A minibinder against a lactoylglutathione lyase-like protein

The binder covers a patch where a helix lies beside an exposed β-strand edge on the target, a lactoylglutathione lyase-like protein from a Deltaproteobacteria bacterium. The helix presents acidic side chains, and the strand offers backbone hydrogen bonds along with a mix of hydrophobic and charged residues. All structures and binding outcomes here are computed predictions, with no affinity measurements behind them.

Target sequence: MGQALGGKVRLPPLAQVGMVVKDIDKVTEFYSATLGIGPWEIREGESEAKARGNTYRYKTKTAFAQLGPITLELFQIVEGRSPVHAEFLEKKGEGVHHLGFYVSEEEKEQMIAVLSDIGVGVAQSAKVNGRGSNAFIDTENVGGLFFELIARRKE

Starting binder, 65 residues: MTITEFLMEEKNIYTLIYWESNYDDDGLRSVRLRHKKTGDRLIVYYDKDNEIVKIKELKPLFKLR

The predicted pose of the binder on its target:
């Protein structure tokens, strides 16, 4: 049975806009003081991710605020290296890094399989401490942004 | 004084910038505040009973005048 390329992935509504920044304290304060974006929730943690056949460990500081219907996420690497974030920062500086979409684990794997069949891989993926997983789709070279599939068990 | 009482009493003077979700090694959480006129900053640390433990004062990160 020949499998035609008849199916494309279908993204759910946009849930998150993610930015890579150098200094969350400065950016959160500036956005709050000038644009009224906030208050922010700051989370710190350690992560392990896979990219291009290698495993990377890093510590992060992330800030979240509601911006209309979506969450604005600021991402700062504190220690170690996350390839998709670090390479973006090195090449482009601070900026909008990804658009994020909530999916189930099953939906994420199905979408990744469909994309793989048409030659689009995963740039980086991780499991989130037993609460879910994420995957950055390898889309940056065609439009400048990653598309992130976020699978997380609700609390 | 609890962190909730402090934030309520100071809301006309300070803007709440962010709060930390994690407790630090001393069992404290914190919020970051910015003075609306001067930009002076506060870090207000509080314990698991929401009682303020210490306040740290910091210089402004930037000027908006």
């Amino acid at each position: 049975m020949g499998q035609a390329l008849g199916g494309k992935v279908r993204l759910p509504p946009l849930a998150q806009v993610g930015m890579v920044v150098k200094d969350i304290d400065k950016v959160t304060e500036f956005y709050s003081a000038t644009l009224g974006i906030g208050p922010w929730e700051i989370r710190e943690g350690e992560s392990e991710a896979k990219a291009r056949g290698n495993t990377y460990r890093y510590k992060t500081k992330t800030a979240f605020a509601q911006l209309g219907p979506i969450t604005l996420e600021l991402f700062q690497i504190v220690e170690g290296r996350s390839p998709v974030h670090a390479e973006f920062l090195e090449k482009k500086g601070e900026g909008v890094h990804h658009l994020g979409f909530y999916v189930s684990e099953e939906e994420k794997e199905q979408m990744i399989a469909v994309l793989s069949d048409i030659g689009v891989g995963v740039a980086q993926s991780a499991k989130v401490n037993g609460r879910g997983s994420n995957a950055f789709i390898d889309t940056e070279n065609v439009g400048g942004l990653f598309f992130e599939l976020i699978a997380r068990r609700k609390e | 004084m609890t962190i909730t009482e402090f934030l309520m009493e100071e809301k006309n003077i300070y803007t709440l910038i962010y709060w930390e979700s994690n407790y630090d090694d001393d069992g404290l959480r914190s919020v970051r505040l910015r003075h609306k006129k001067t930009g002076d900053r506060l870090i207000v640390y509080y314990d698991k009973d929401n009682e303020i433990v210490k306040i740290k004062e910091l210089k402004p990160l930037f000027k908006l005048r």

The target helix contributes residues between D25 and T34, and P39 leads into the edge strand, W40 to E44. The binder's first strand pairs with that edge through the backbones of I17 and W19, continued by S21 in the following loop. Binder R32 and R34 on the second strand, R41 on the third, and L61, F62 and L64 in the C-terminal loop face the helix. Each variant carries one replacement in the binder and is compared with the running best, initially the starting design.

1. Y18A is strongly favored by the calculation. The tyrosine, on the binder's first strand, hydrogen-bonds to target D25 and lies against D25, W40 and I42. Alanine keeps only the contacts with W40 and I42, but binder R32 now settles against D25, hydrogen-bonds to target T28 and forms a salt bridge with target E29. The likely explanation is that the ring was keeping the arginine from a better position on the acidic helix. This variant becomes the running best.

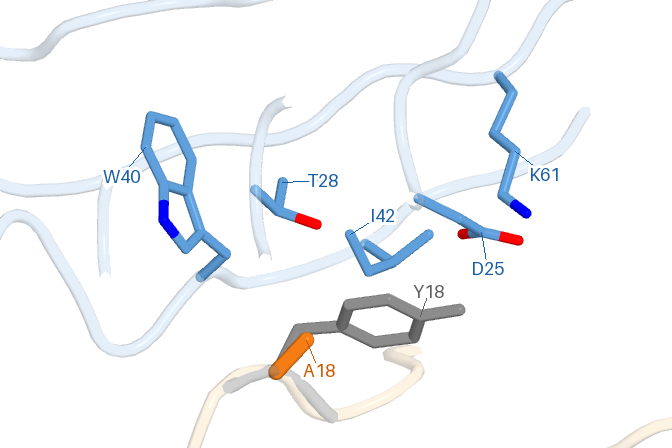
Y18A with target D25, T28, W40, I42 and K61, showing the old side chain in gray, the new one in orange and the target's residues in blue. The close-ups each come from a single predicted structure, whose polar contacts are dashed; only those that persist from model to model count as bonds in the text.

2. With R34A, computed binding goes down. The arginine reaches from the second strand to target E29 and A33, whereas alanine makes no lasting contact with the target. Binder R32 gains some packing against E29, but binder I17 loses touch with target T28. A methyl group seems too short to cover this part of the helix, and R34 stays.

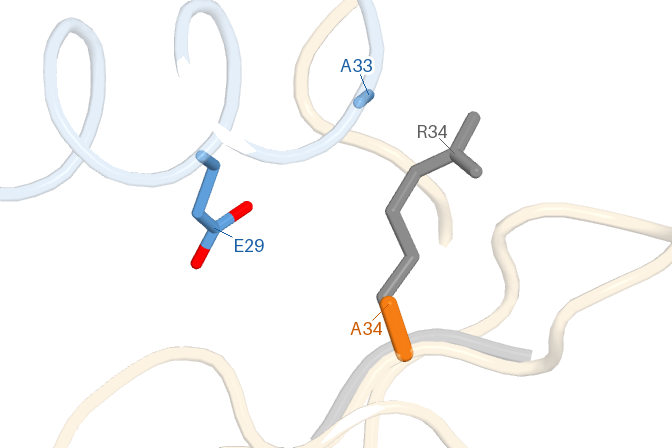
The R34A replacement beside target E29 and A33.

3. The I17V variant is expected to be a stronger binder. Valine preserves the first strand's backbone hydrogen bond to target W40 and the contacts with E29 and S32, giving up the one with T28. Nearby, binder R34 gains a hydrogen bond and packing at target S32, and binder F62 reaches target K26. Some packing is lost too: binder R32, R34 and F62 loosen from target D25, E29 and A33, respectively. Valine is β-branched like isoleucine, and so suits a strand, while being one carbon smaller may let its neighbors fit the helix better. The running best is now Y18A+I17V.

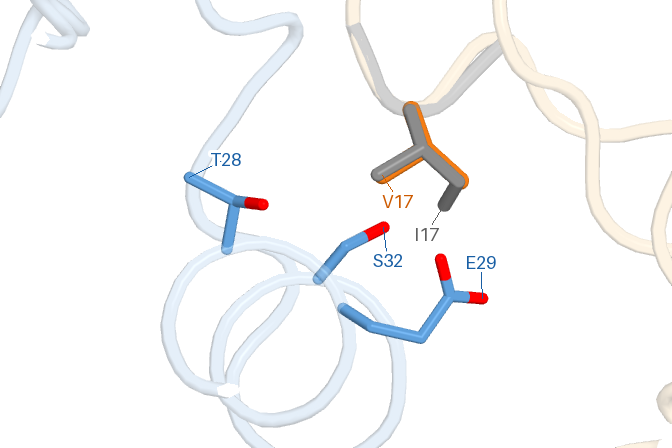
Binder position 17 in I17V, with target T28, E29 and S32.

4. F62Y is inferior by the score. In the binder's C-terminal loop, phenylalanine rests against target K26, E29 and F30, and tyrosine retains only F30. The added hydroxyl gains no hydrogen bond to the target and may shift the ring off the aliphatic parts of the two charged side chains. Phenylalanine is kept.

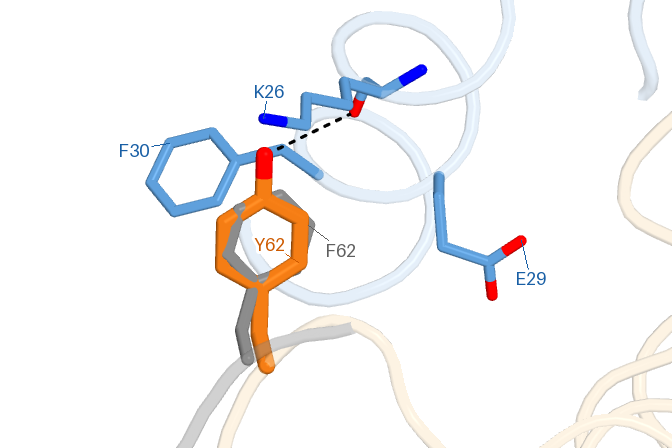
F62Y shown against target K26, E29 and F30.

5. Computed binding falls steeply with R32G. This second-strand arginine forms salt bridges with target D25 and E29 and a hydrogen bond to T28. With glycine, the complex cannot be modelled reliably, so there are no new contacts to interpret. Losing a side chain that ties together three helix residues is a plausible cause, and glycine may also loosen the binder's own sheet. The running best is unchanged.

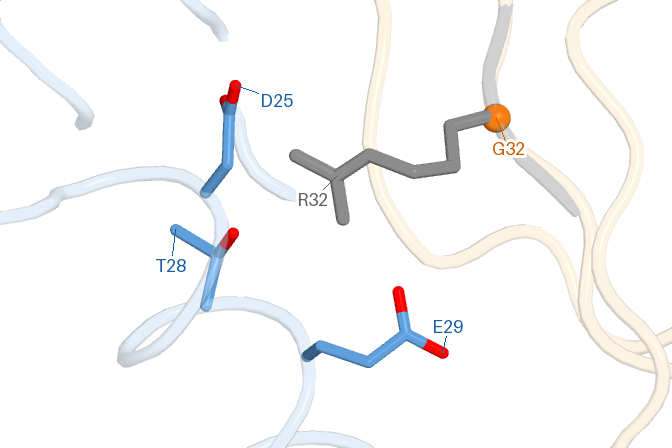
The R32G variant laid onto the earlier design's pose, with target D25, T28 and E29.

6. W19F leaves computed binding essentially level. Tryptophan pairs through its backbone with target W40 and I42, and its side chain touches E41. Phenylalanine maintains the pairing and the E41 contact while adding packing against target P39 and W40. Those additions bring no clear gain, which suggests that the backbone does most of the work at this first-strand position. Tryptophan remains in the running best.

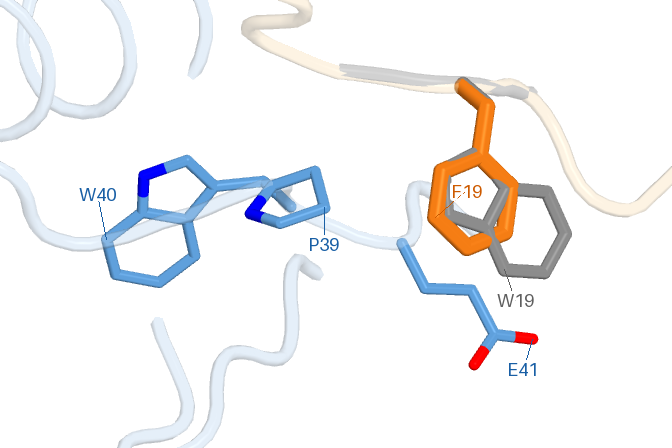
W19F alongside target P39, W40 and E41.

7. R32Y is computed to be unfavorable. The salt bridges to target D25 and E29 and the hydrogen bond to T28 disappear, and tyrosine only grazes D25 and I42. Binder W19 gains contacts with target P39 and W40, while binder S21 loses a hydrogen bond to the backbone of target I42. A neutral phenol is apparently a poor substitute for a cation between two carboxylates, and the replacement is dropped.

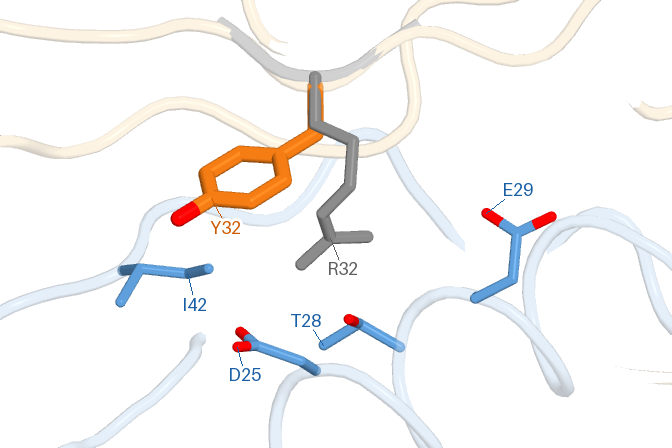
Close-up of R32Y with target D25, T28, E29 and I42.

8. The calculation disfavors R32F. Phenylalanine makes none of the arginine's polar contacts and merely brushes target I42, and binder V17 comes away from target E29. Taken with the glycine and tyrosine variants, this suggests that position 32 needs charge and hydrogen bonding, for which bulk does not compensate. R32 is retained.

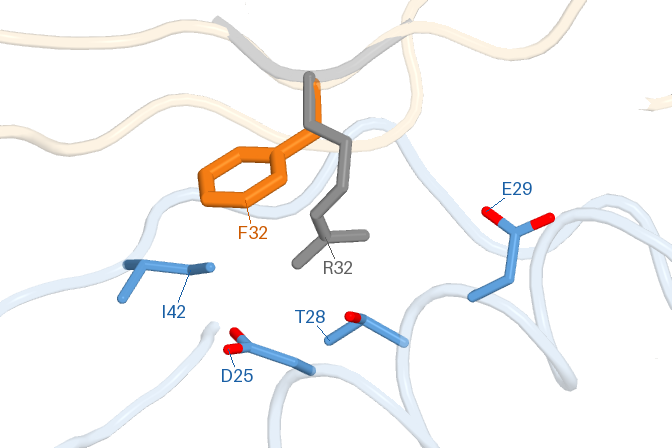
Target D25, T28, E29 and I42 around the R32F replacement.

9. E20Y raises computed binding. The glutamate, at the end of the first strand, lies on target I42 but also close to the like charge of target E44. Tyrosine keeps the I42 contact, removes that clash of charges and hydrogen-bonds to target D25. Binder R32 gains packing against D25 and a hydrogen bond to its backbone, and binder N22 comes to rest on target E44, although binder S21 gives up a hydrogen bond to the backbone of target I42. Both the relief of repulsion and the new bonds probably help, and this variant cannot separate them. The running best becomes Y18A+I17V+E20Y.

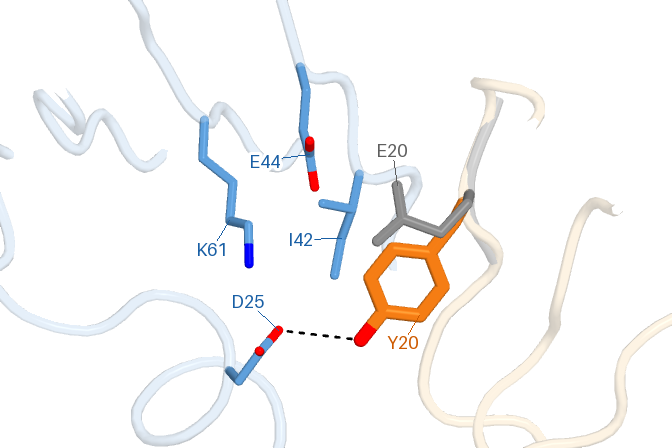
E20Y among target D25, I42, E44 and K61.

10. R34N is expected to give a weaker binder. In the running best, the arginine forms a salt bridge with target E29, hydrogen-bonds to S32 and lies across S32 and A33. Asparagine manages just a hydrogen bond to E29. Binder R41 picks up a salt bridge with that glutamate, but binder V17 loses contact with it. The short, neutral amide presumably cannot span the same stretch of helix, so it is not carried forward.

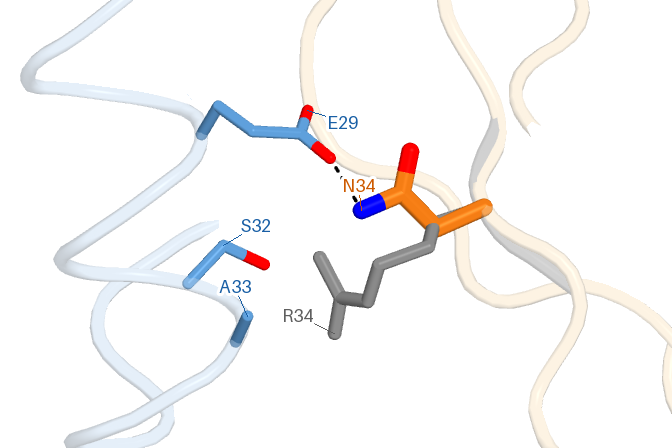
The R34N replacement facing target E29, S32 and A33.

11. W19N is about even by the score. Asparagine preserves the backbone hydrogen bonds to target W40 and I42 but sheds the tryptophan's packing against W40 and E41. Binder A18 also leaves target W40, while binder S21 regains its hydrogen bond to the backbone of target I42. That a small polar residue does about as well as a large aromatic one supports a mainly backbone role for position 19. The running best stands.

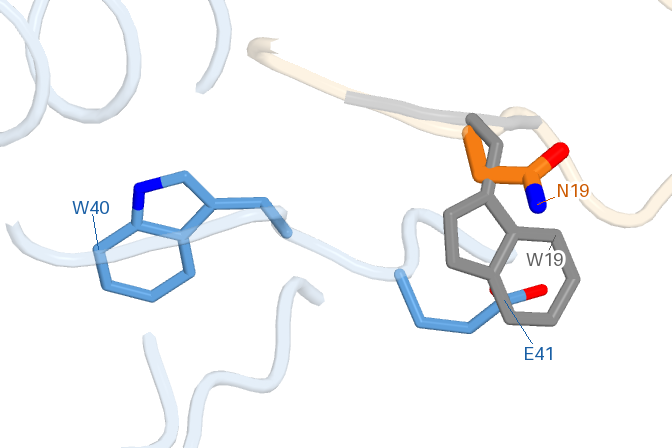
W19N next to target W40 and E41.

12. R34W is strongly disfavored by the calculation. Tryptophan covers target E29, S32 and A33, but without the salt bridge to E29 or the hydrogen bond to S32. Binder V17 loses its packing on both of those residues, and binder R32 loses its bond to the backbone of target D25. New contacts from binder Y20 to target E44 and binder S21 to target E41, and a salt bridge from binder R41 to target E29, do not make up the difference. Covering this surface is apparently not enough, and the rigid indole may crowd the valine. Arginine stays.

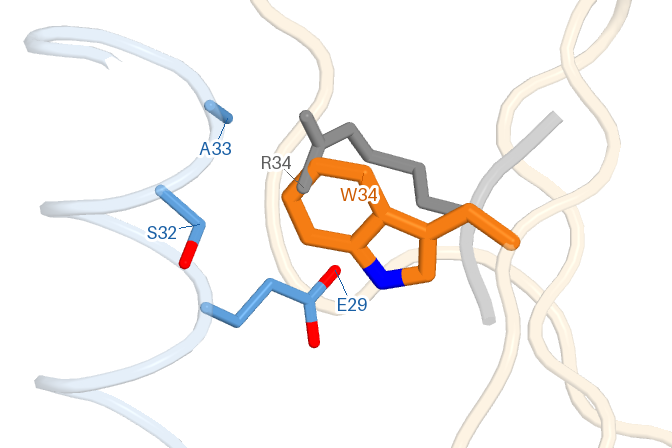
Binder position 34 in R34W, with target E29, S32 and A33.

13. With R34K, computed binding drops sharply. Lysine keeps the positive charge yet touches only target A33, forming neither the salt bridge to E29 nor the hydrogen bond to S32, and binder V17 again parts from target E29. All four replacements at position 34 fit a need for the guanidinium group, whose reach and several donors can serve both partners. The contacts do not explain why lysine costs more than asparagine. It is not adopted.

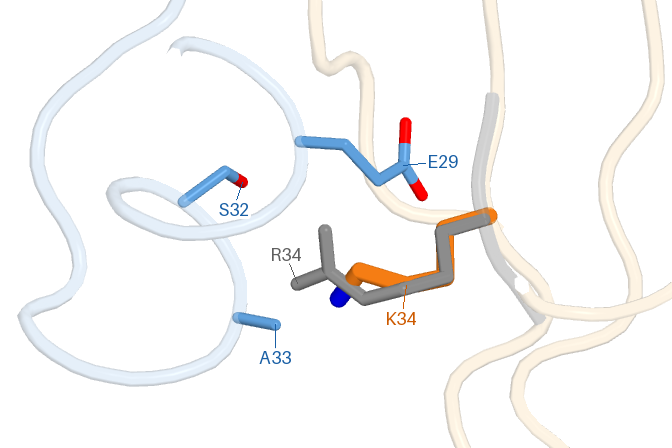
R34K shown with target E29, S32 and A33.

14. W19F, now in the background containing Y20, makes no appreciable difference to computed binding. Phenylalanine reproduces the tryptophan's backbone bonds to target W40 and I42 and its packing against W40 and E41. The position again appears tolerant, and W19 is left in place.

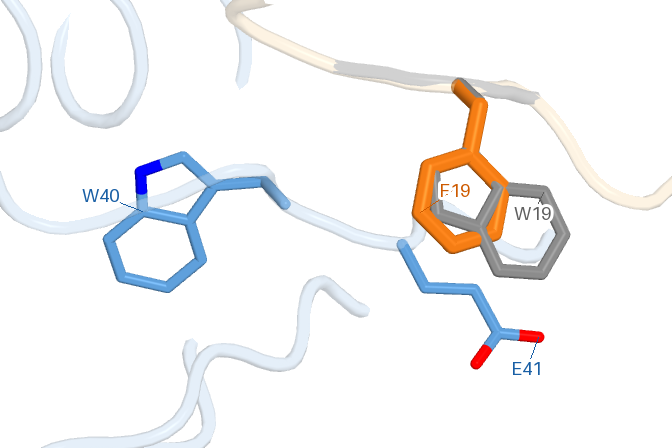
The W19F replacement with target W40 and E41.

15. V17H is computed to be highly unfavorable. Histidine keeps the backbone bond to target W40 and the contact with E29, trades packing on S32 for packing on T28, and hydrogen-bonds to both T28 and S32. The losses lie mostly elsewhere: binder R32 gives up its salt bridge with target E29 and its bond to the backbone of target D25. Binder Y20 leaves D25 for a hydrogen bond to target K61 and contact with target E44, and binder S21 packs against target E41. The larger side chain seems to disturb the seating on the helix, outweighing its own new bonds. Valine is kept.

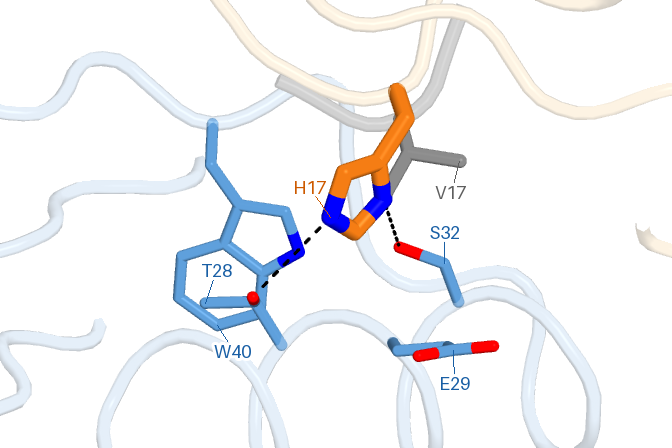
V17H among target T28, E29, S32 and W40.

16. The V17L variant is expected to be a much weaker binder. Leucine retains the backbone bond to target W40 and the contact with E29, but not the one with S32. As with histidine, binder Y20 turns from target D25 toward K61 and E44, and binder R32 loses the same two interactions, despite a new salt bridge from binder R41 to target E29. Since a polar and a hydrophobic residue cause such similar changes, shape is the likelier cause: both lack β-branching and carry their bulk farther from the backbone than valine does. The replacement is discarded.

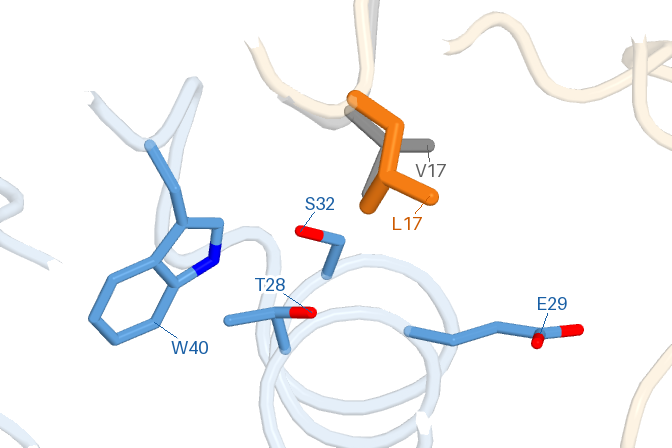
Close-up of V17L with target T28, E29, S32 and W40.

The best design overall is Y18A+I17V+E20Y. It is far superior to the starting design by the score, and its interface is predicted with confidence.

Final binder: MTITEFLMEEKNIYTLVAWYSNYDDDGLRSVRLRHKKTGDRLIVYYDKDNEIVKIKELKPLFKLR

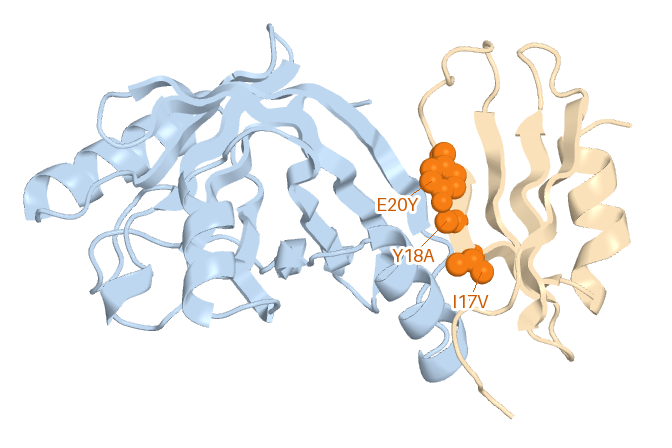
The whole final complex, with the target in pale blue, the binder in pale orange and the side chains that differ from the start as orange spheres.

For this target, the predictions favor a binder that pairs a strand with the backbone of target W40 and I42 and meets the acidic helix with two arginines. Binder R32 bridges target D25, T28 and E29, while binder R34 engages E29, S32 and A33. Around them, the preference is for a small β-branched valine at binder position 17, an alanine at 18 that appears to leave room for R32, and a tyrosine at 20 that lies on target I42 and reaches D25. Phenylalanine at binder position 62 covers target K26, E29 and F30. Position 19 contributes mainly its backbone and accepts tryptophan, phenylalanine or asparagine.

The calculations argue against leucine or histidine at binder position 17, tyrosine at 18 or 62, and a glutamate at 20, close to target E44. They also disfavor every replacement tried for the two arginines, even the charge-preserving lysine at position 34.